# Designing a minibinder for ribosomal protein bL25

The target is bL25, a protein of the large ribosomal subunit, from Desulfobotulus. Its binding site spans a face of beta strands, the surrounding loops and a short helix, with aromatic and aliphatic patches set among many charged side chains.

Target sequence: MEFVTLNAANREATKKGVCRKLRMNGKIPAVLYGRKVESRDLVVSVKDLEDAIKKSKTRELFFDLQLSDGTCKAMMKDFQKDPMNGDFVHADFYALELDRKITAKVNLSVSGTPKGVDMGGNLKVFERMVTVRCLPEATPENITVDVRGIGLGKTFYLKNVEVPEGVELVVEGNAPLAMVAVPRGAAAAANADEEA

The starting design, a helical minibinder of 83 residues: QSEWEELKNEMAEQMMEDPRRTPPEDFDSEEDAKEMRKKASKAAERIMRSLRSTFFEEGGGGATEEDFYEYMRMLLEQRRRNR

Structure prediction before any mutation:
């Protein structure tokens, strides 16, 4: 993964009308917080934020914040949008320690054709992402699961997903990832429609 | 006032690495966990103050504190869904 550069400026939270002026200039307030930083108020450009989000290759948004007093590696842990118009209102940046593990969401994709589908079944995928624990720089862009081994009527569970070295899977219980459904009774009609 | 503290505390809990599910090694000590909770609470206060300023600057003078707290509840639900 790579950190995307994002400009941010410190702001004084106590001045009246500051948020109105920021919004008029295409900017929003933000906060930077973390284990070894004091919380502080920032301002970021919405256009710069949206452009940086588009550049991101990972589901989690990792930024190299360019501040007036230095740089800070951070992730955008959360954001707020106005419910009425959908505009960004605020963003939360969590300062990262590169030597401390984080919990991150990672996109899942499947590859291959299950042998159960060759036998007339239909593949159903229930999850498009998984939670992992790893160092920030070890965060995968995507985890691809080979589903060729899934037989007719069989289920592949999230807990059995293979992850890269240095990455721990965080899964509670026995959540299914994918299965090959048995098409009895409707098998002929389902086979005719299997282009999906 | 009391509702402000409730909303702030809820937001701060969302900002913590979930301490009820986080293994003990995620915090170096009990003091480390307390310090991170203080930082999350301070950050939540800053967020709420900024959101309050935005809300009342757009409200045109007719909005009430109760209206703001309803707005905050909607935003906290949005934050939960974003995670």

All structures and binding effects described here are computed, not measured. Each variant is built on the best design so far and compared with it. Substitutions always refer to the binder.

## 1. Pro19Leu + Glu25Asp

Neither Pro19 in helix 1 nor Glu25 in helix 2 touches the target steadily. Does replacing them help?

Prediction: The pair is tolerated, with no real gain, and is not kept. Leu19 packs against target Tyr94 and Asp25 forms a salt bridge with target Arg133, but new contacts alone do not lift the ranking.

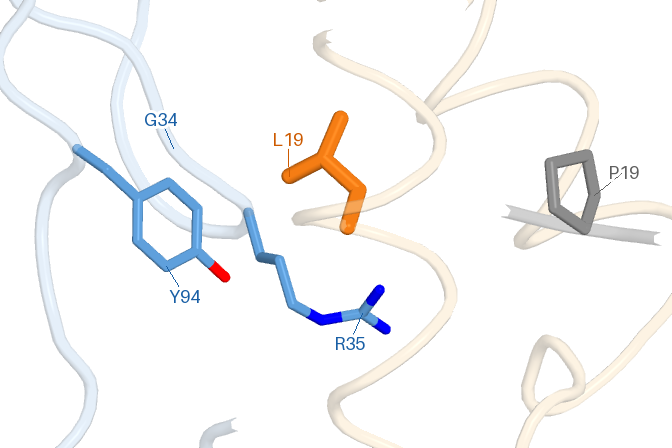
Pro19Leu near target Gly34, Arg35 and Tyr94, with the old binder overlaid on the new pose, the old side chain gray, the new one orange and target residues blue. Throughout, dashed lines are the polar contacts of just the one model drawn; a bond that most other predictions lack is treated as absent in the text.

## 2. Asp18Ser + Ser53Glu

Asp18 in helix 1 has no steady partner, and Ser53 in helix 3 only grazes target Cys19. What happens when the acid moves from one position to the other?

Prediction: The variant ranks about level and is set aside. Glu53 pairs with target Arg11 and rests on Cys19, while Ser18 meets target Thr103. Any benefit is either small or offset by the other substitution.

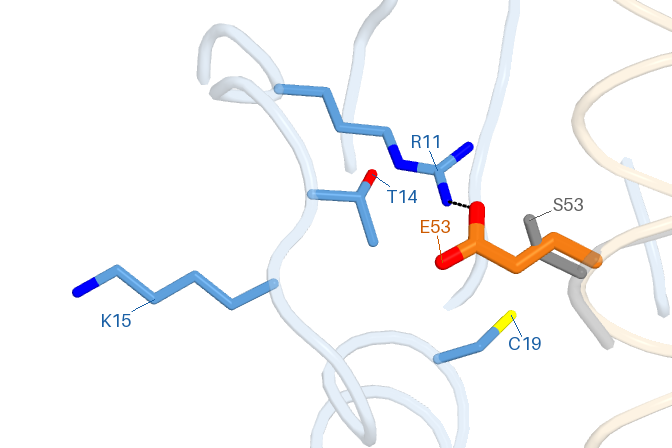
Ser53Glu beside target Arg11, Thr14, Lys15 and Cys19.

## 3. Asp26Ser + Glu57Arg

Asp26 in helix 2 pairs with target Arg133, and Glu57 in helix 3 hydrogen-bonds to the backbone of target Gly17 and Arg20. Can these acids be spared?

Prediction: Predicted affinity is lower. The salt bridge and the Glu57 hydrogen bonds disappear, and Arg57 sits close to target Arg23. Making the binder more positive beside these arginines is the likely problem.

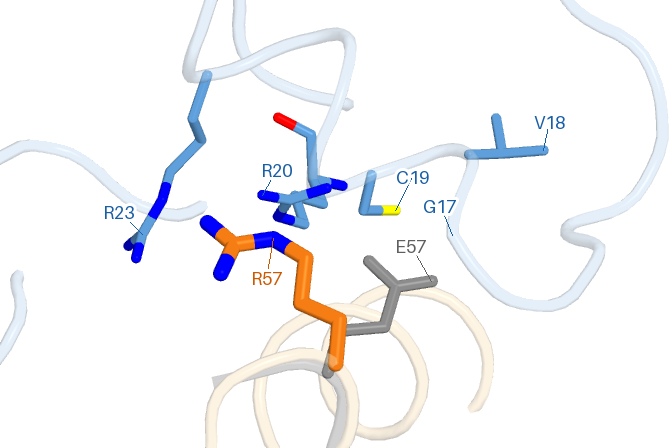
Glu57Arg near target Gly17, Arg20 and Arg23.

## 4. Ala43Tyr + Arg79Ile

Ala43 in helix 3 lies against target Tyr33. Arg79 in helix 4 forms salt bridges with target Asp78 and Asp92. How do hydrophobic replacements fare?

Prediction: This variant ranks far lower, and its pose is too uncertain to interpret. Tyrosine may not fit where alanine did, and isoleucine cannot pair with acids, but either substitution could be responsible.

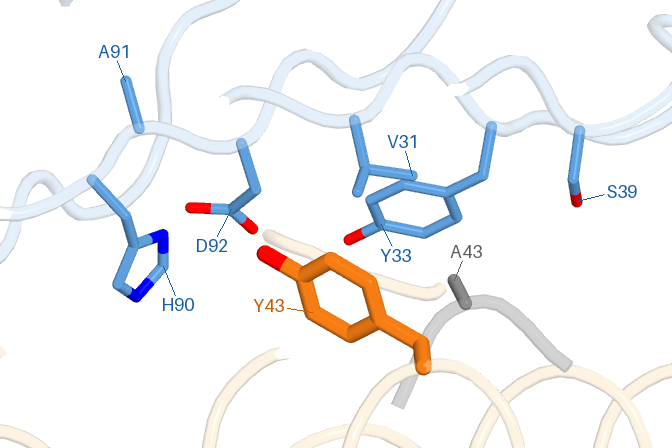
Ala43Tyr with target Val31, Tyr33, His90 and Asp92.

## 5. Ile47Leu + Glu58Lys

In helix 3, Ile47 packs against target Val31 and His90, and Glu58 pairs with target Arg23. What do a change of shape and a charge reversal do?

Prediction: The design is predicted to bind much worse. Leu47 trades Val31 for target Gln80, Lys58 leaves Arg23 for target Asp82, and binder Glu57 loses its hold on target Gly17. The new contacts seem poor substitutes for the old.

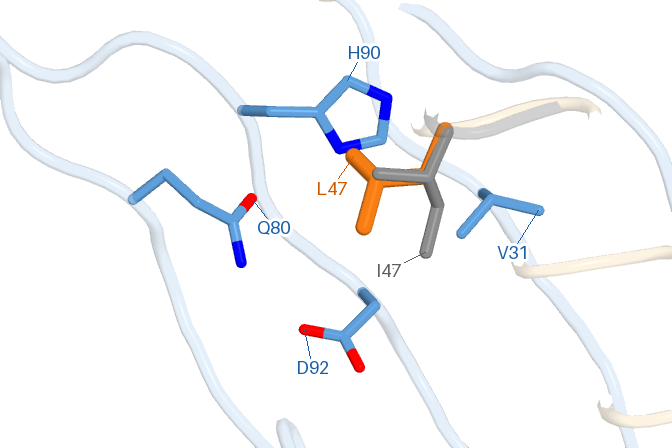
Ile47Leu among target Val31, Gln80, His90 and Asp92.

## 6. Pro23Gln + Arg83Asn

Pro23, in a loop, brushes target Arg133. The terminal Arg83 pairs with target Asp78, lies near the like-charged Lys77 and bonds through its backbone to Lys105. Do these side chains matter?

Prediction: The ranking hardly moves, and neither substitution is kept. Gln23 finds no steady partner, while Asn83 retains the backbone bond. Losing an attraction and a repulsion together may roughly cancel.

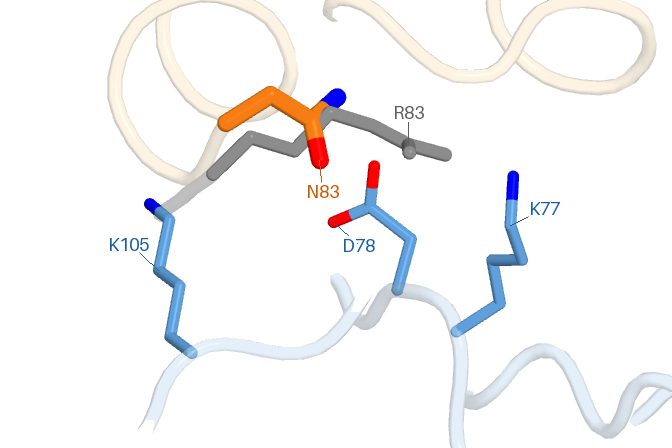
Arg83Asn near target Lys77, Asp78 and Lys105.

## 7. Lys39Arg + Ser50Phe

In helix 3, Lys39 lies along target Gly34 and Arg35 and pairs with Glu38. Ser50 hydrogen-bonds to target Arg11 and touches Pro29. Is there room for larger residues?

Prediction: The pair is predicted to be very damaging. Arg39 keeps the salt bridge, whereas Phe50 packs against target Cys19 and Pro29 without bonding to Arg11. Binder Arg46 also loses packing against target Val31 and Arg40, suggesting that the added bulk unseats the helix.

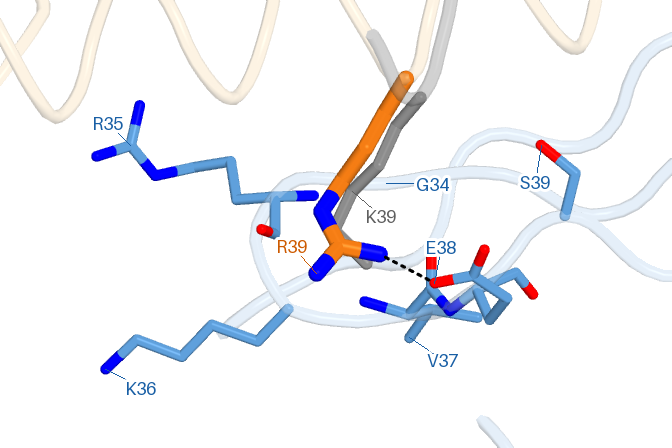
Lys39Arg along the target stretch from Gly34 to Ser39.

## 8. Asp28Arg + Arg83Trp

Asp28 in helix 2 forms a salt bridge with target Arg100, and Arg83 forms one with target Asp78. What follows from replacing both?

Prediction: Predicted affinity is much lower. Arg28 has no steady contact, and Trp83 keeps only the backbone bond to target Lys105. Since asparagine is tolerated at 83, reversing the charge at 28 is the stronger suspect, though tryptophan's bulk could contribute.

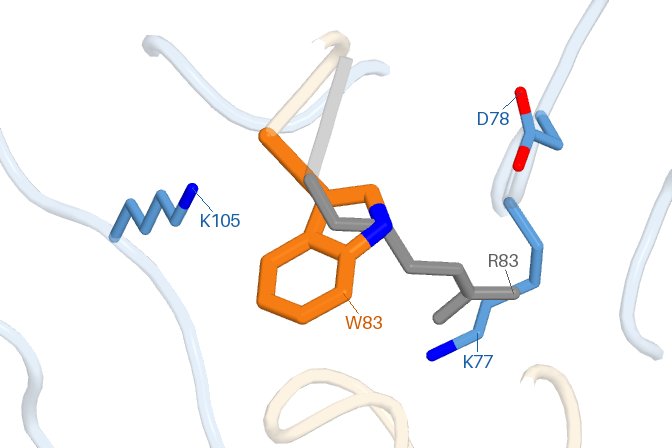
Arg83Trp near target Lys77, Asp78 and Lys105.

## 9. Asp32Asn + Tyr71Val

Asp32 in helix 3 pairs with target Arg35, while Tyr71 in helix 4 lightly touches target Pro83 and Val89. Will an amide and a smaller side chain serve?

Prediction: The variant ranks far lower, with no reliable binding pose. Asparagine removes a charge, and valine, which favors helices poorly, may unsettle the binder's fold. Both explanations are tentative.

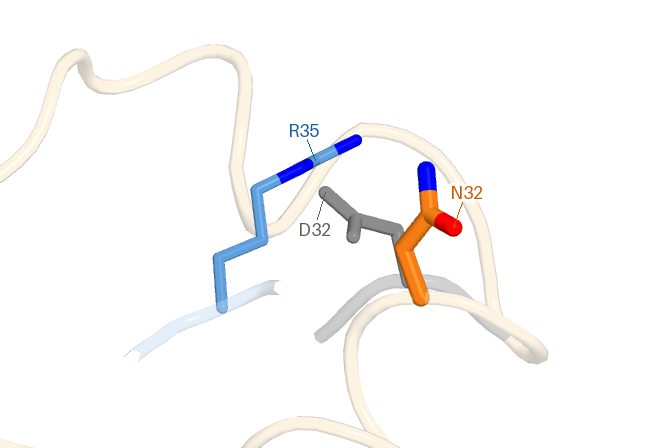
Asp32Asn beside target Arg35.

## 10. Pro23His + Leu51Tyr

Pro23 makes only glancing contact with target Arg133, as does Leu51 in helix 3 with target Val89 and His90. How do aromatic rings fare here?

Prediction: The design is predicted to bind better and becomes the best design so far. Tyr51 packs against target Gln80, Val89 and His90 and hydrogen-bonds to Gln80. His23 has no steady contact, so the gain probably comes from tyrosine filling space and adding a polar bond, though it is not tested alone.

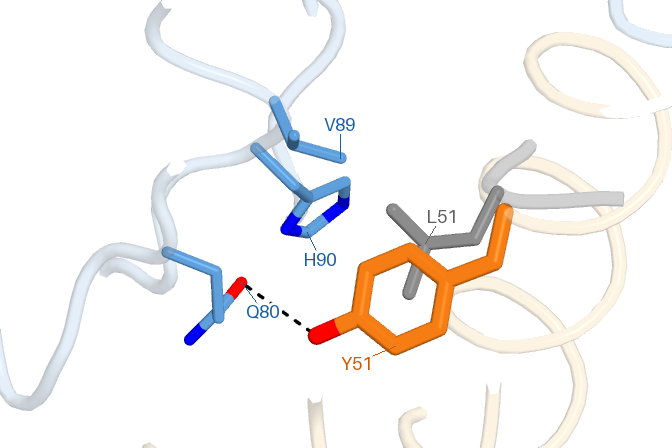
Leu51Tyr with target Gln80, Val89 and His90.

## 11. Glu58Gln + Arg79Val

Glu58 pairs with target Arg23. Arg79 pairs with target Asp78 and Asp92 and now also hydrogen-bonds to Gln80. Can neutral residues take over?

Prediction: It ranks lower. Gln58 leaves Arg23, Val79 packs against target Asp78 and Phe79, and the binder shifts, breaking the salt bridge between its Lys39 and target Glu38. The charges may help hold the pose.

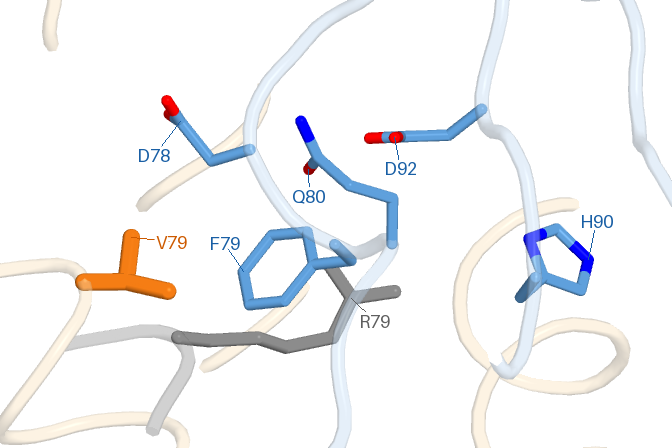
Arg79Val near target Asp78, Phe79, Gln80 and Asp92.

## 12. Pro19Leu + Ser53Glu

Pro19 still lacks a steady partner, and Ser53 still only skims target Cys19. What do these previously tried substitutions do together?

Prediction: Predicted affinity is much higher, and both are carried forward. Leu19 packs against target Tyr33 and Tyr94. Glu53 pairs with target Arg11, hydrogen-bonds to Thr14 and rests on Cys19. Binder Asp18 and Thr22 also engage target Lys77, while the salt bridges from binder Asp26 to target Arg133 and binder Asp32 to target Arg35 are lost.

Removing proline may let the end of helix 1 settle onto the target. Neither substitution brought a gain in its earlier pairing, so the benefit may depend on their combination, on His23 and Tyr51, or on retaining Asp18 and Glu25.

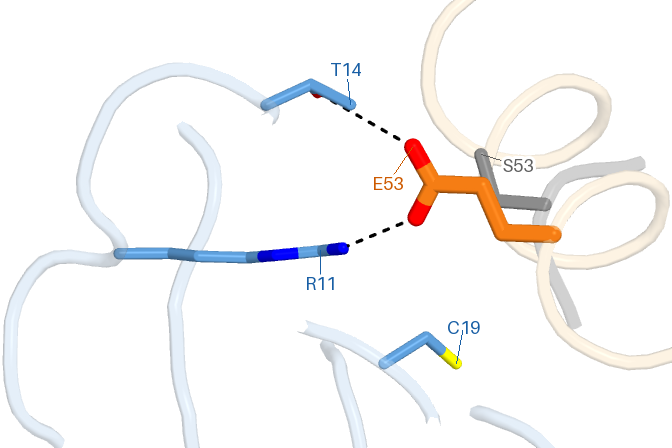
Ser53Glu with target Arg11, Thr14 and Cys19.

## 13. Glu53Gln + Met74Trp

Glu53 engages target Arg11, Thr14 and Cys19, and Met74 in helix 4 rests on target Pro83. What happens with less charge at one and more bulk at the other?

Prediction: The variant is predicted to bind worse. Gln53 bonds to the backbone of target Ala13 and Lys15 but loses the salt bridge. Trp74 still meets Pro83, while binder Gln78 loses contact with target Gln80 and Lys81. Either change could explain the decline.

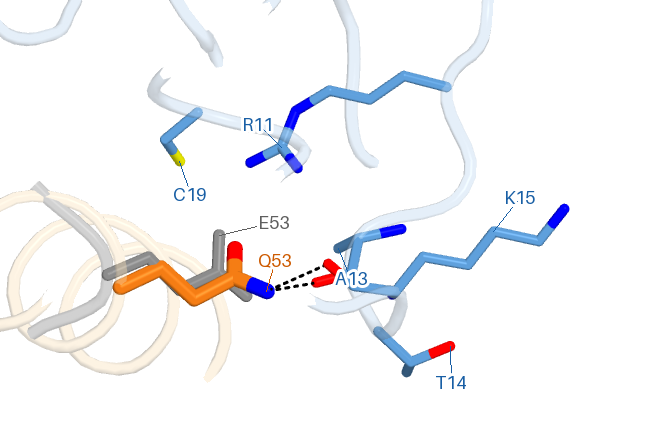
Glu53Gln near target Arg11, Ala13, Thr14, Lys15 and Cys19.

## 14. Ile47Val + Ser50Met

Ile47 packs against target Val31 and His90, and Ser50 hydrogen-bonds to target Arg11. Can one shrink while the other grows?

Prediction: The exchange is predicted to be damaging. Val47 keeps the same partners with a smaller side chain. Met50 packs against target Arg11, Pro29 and His90 but, like phenylalanine, gives up the hydrogen bond, suggesting that a small polar residue suits position 50.

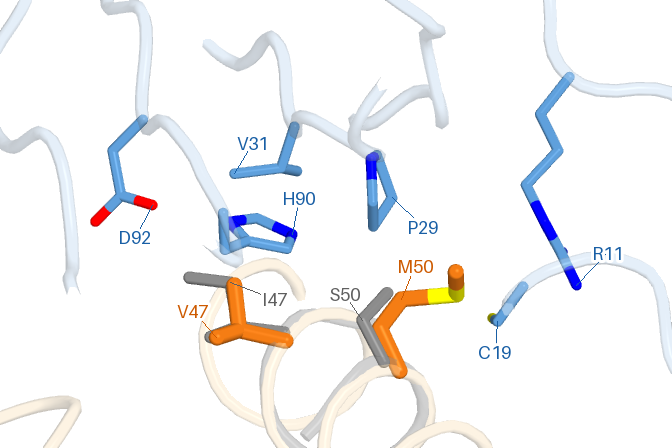
Ser50Met and Ile47Val with target Arg11, Pro29, Val31 and His90.

## 15. Glu25Asn + Arg83Gln

Glu25 now lies against target Arg100 and Lys101, hydrogen-bonding to both, while Arg83 just reaches target Lys105. Are amides enough?

Prediction: They are tolerated without improvement and are not kept. Asn25 retains only the backbone bond to Arg100, and Gln83 stays peripheral. Neither side chain appears essential.

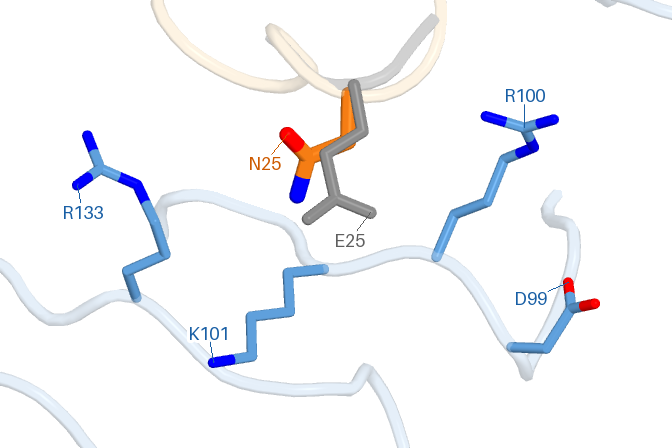
Glu25Asn near target Asp99, Arg100, Lys101 and Arg133.

## 16. Arg21Gln + Tyr71His

Arg21 in helix 1 bonds to target Thr103 through its backbone. Tyr71 skirts target Asp82, Pro83 and Val89. Do such lightly engaged side chains count?

Prediction: This design ranks lower. Gln21 keeps the backbone bond and His71 packs against Pro83, so the local contacts offer little explanation. Binder Thr54 loses its hold on target Arg23, hinting at an indirect effect.

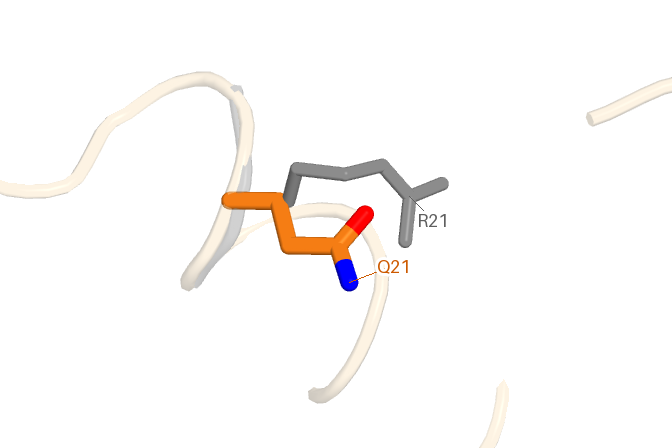
Arg21Gln, with no target residue close enough to be drawn.

## 17. Met15Tyr + Leu19Met

In helix 1, Met15 packs against target Tyr33, and Leu19 against Tyr33 and Tyr94. Does this patch prefer other shapes?

Prediction: Predicted affinity is lower. Both replacements keep those partners, and Tyr15 adds a hydrogen bond to target Asp92. However, binder Asp18 loses its salt bridge to target Lys77 and binder Arg21 its bond to target Thr103, so the new shapes may displace their neighbors.

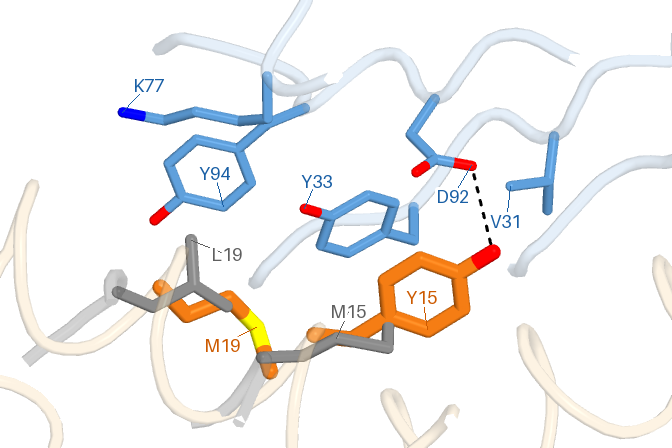
Leu19Met and Met15Tyr near target Tyr33, Lys77, Asp92 and Tyr94.

## 18. Lys42Ser + Glu57Trp

Lys42 in helix 3 now only brushes target Glu38 and Ser39. Glu57 hydrogen-bonds to the backbone of target Gly17, Cys19 and Arg20. How do serine and tryptophan compare?

Prediction: The variant ranks about the same and is not kept. Ser42 remains marginal, while Trp57 packs against target Arg20 and Met24. That packing may compensate for the lost hydrogen bonds without introducing the repulsion arginine did.

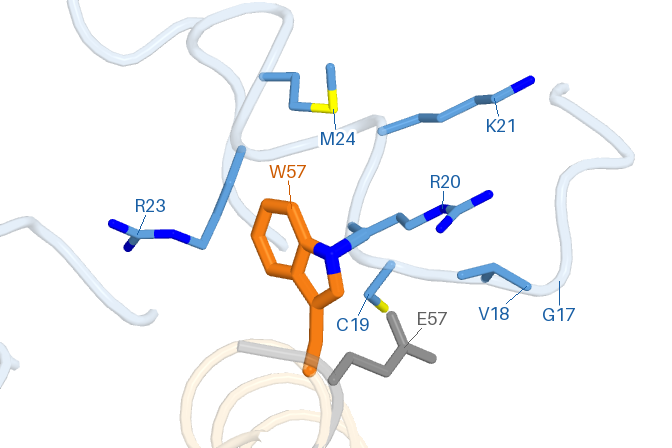
Glu57Trp beside target Gly17, Cys19, Arg20, Arg23 and Met24.

## What the target wants from a binder

The best design overall is variant 12, which carries Pro19Leu + Pro23His + Leu51Tyr + Ser53Glu. It is predicted to bind far better than the starting design, with a confidently modelled interface.

Final sequence: QSEWEELKNEMAEQMMEDLRRTHPEDFDSEEDAKEMRKKASKAAERIMRSYRETFFEEGGGGATEEDFYEYMRMLLEQRRRNR

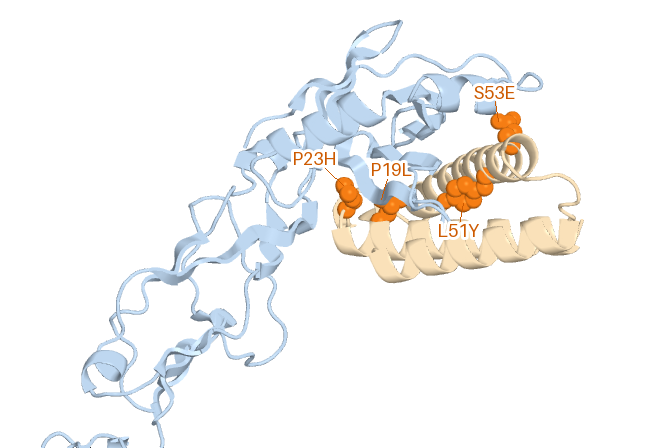
The final complex, with the target pale blue, the binder pale orange and the side chains that differ from the start as orange spheres.

Because substitutions come in pairs, preferences at single positions remain inferences. The predictions favor closely fitted packing on the target's strands: binder Met15, Leu19 and the small Ala43 around target Tyr33, Ile47 on target Val31 and His90, and Tyr51 reaching target Gln80 and Val89. Binder His23 ends up against target Lys77, Tyr94 and Ile102, and Arg46 lies across the target strands to pair with Asp41.

Around that core, the predictions favor complementary polar groups. Binder Ser50 and Glu53 meet target Arg11, Glu58 meets target Arg23, Asp26 and Asp28 meet target Arg100, and Asp18 meets target Lys77. Binder Arg79 supplies the positive charge facing target Asp92.

Positions 25, 42 and 83 appear more permissive, and 57 accepts glutamate or tryptophan. The predictions argue against positive charge at 28, 57 or 58, bulk at 43 or 50, reshaping Ile47, and replacing Arg79 with a hydrophobic residue. Tyr71 also seems worth keeping despite its light contact with the target.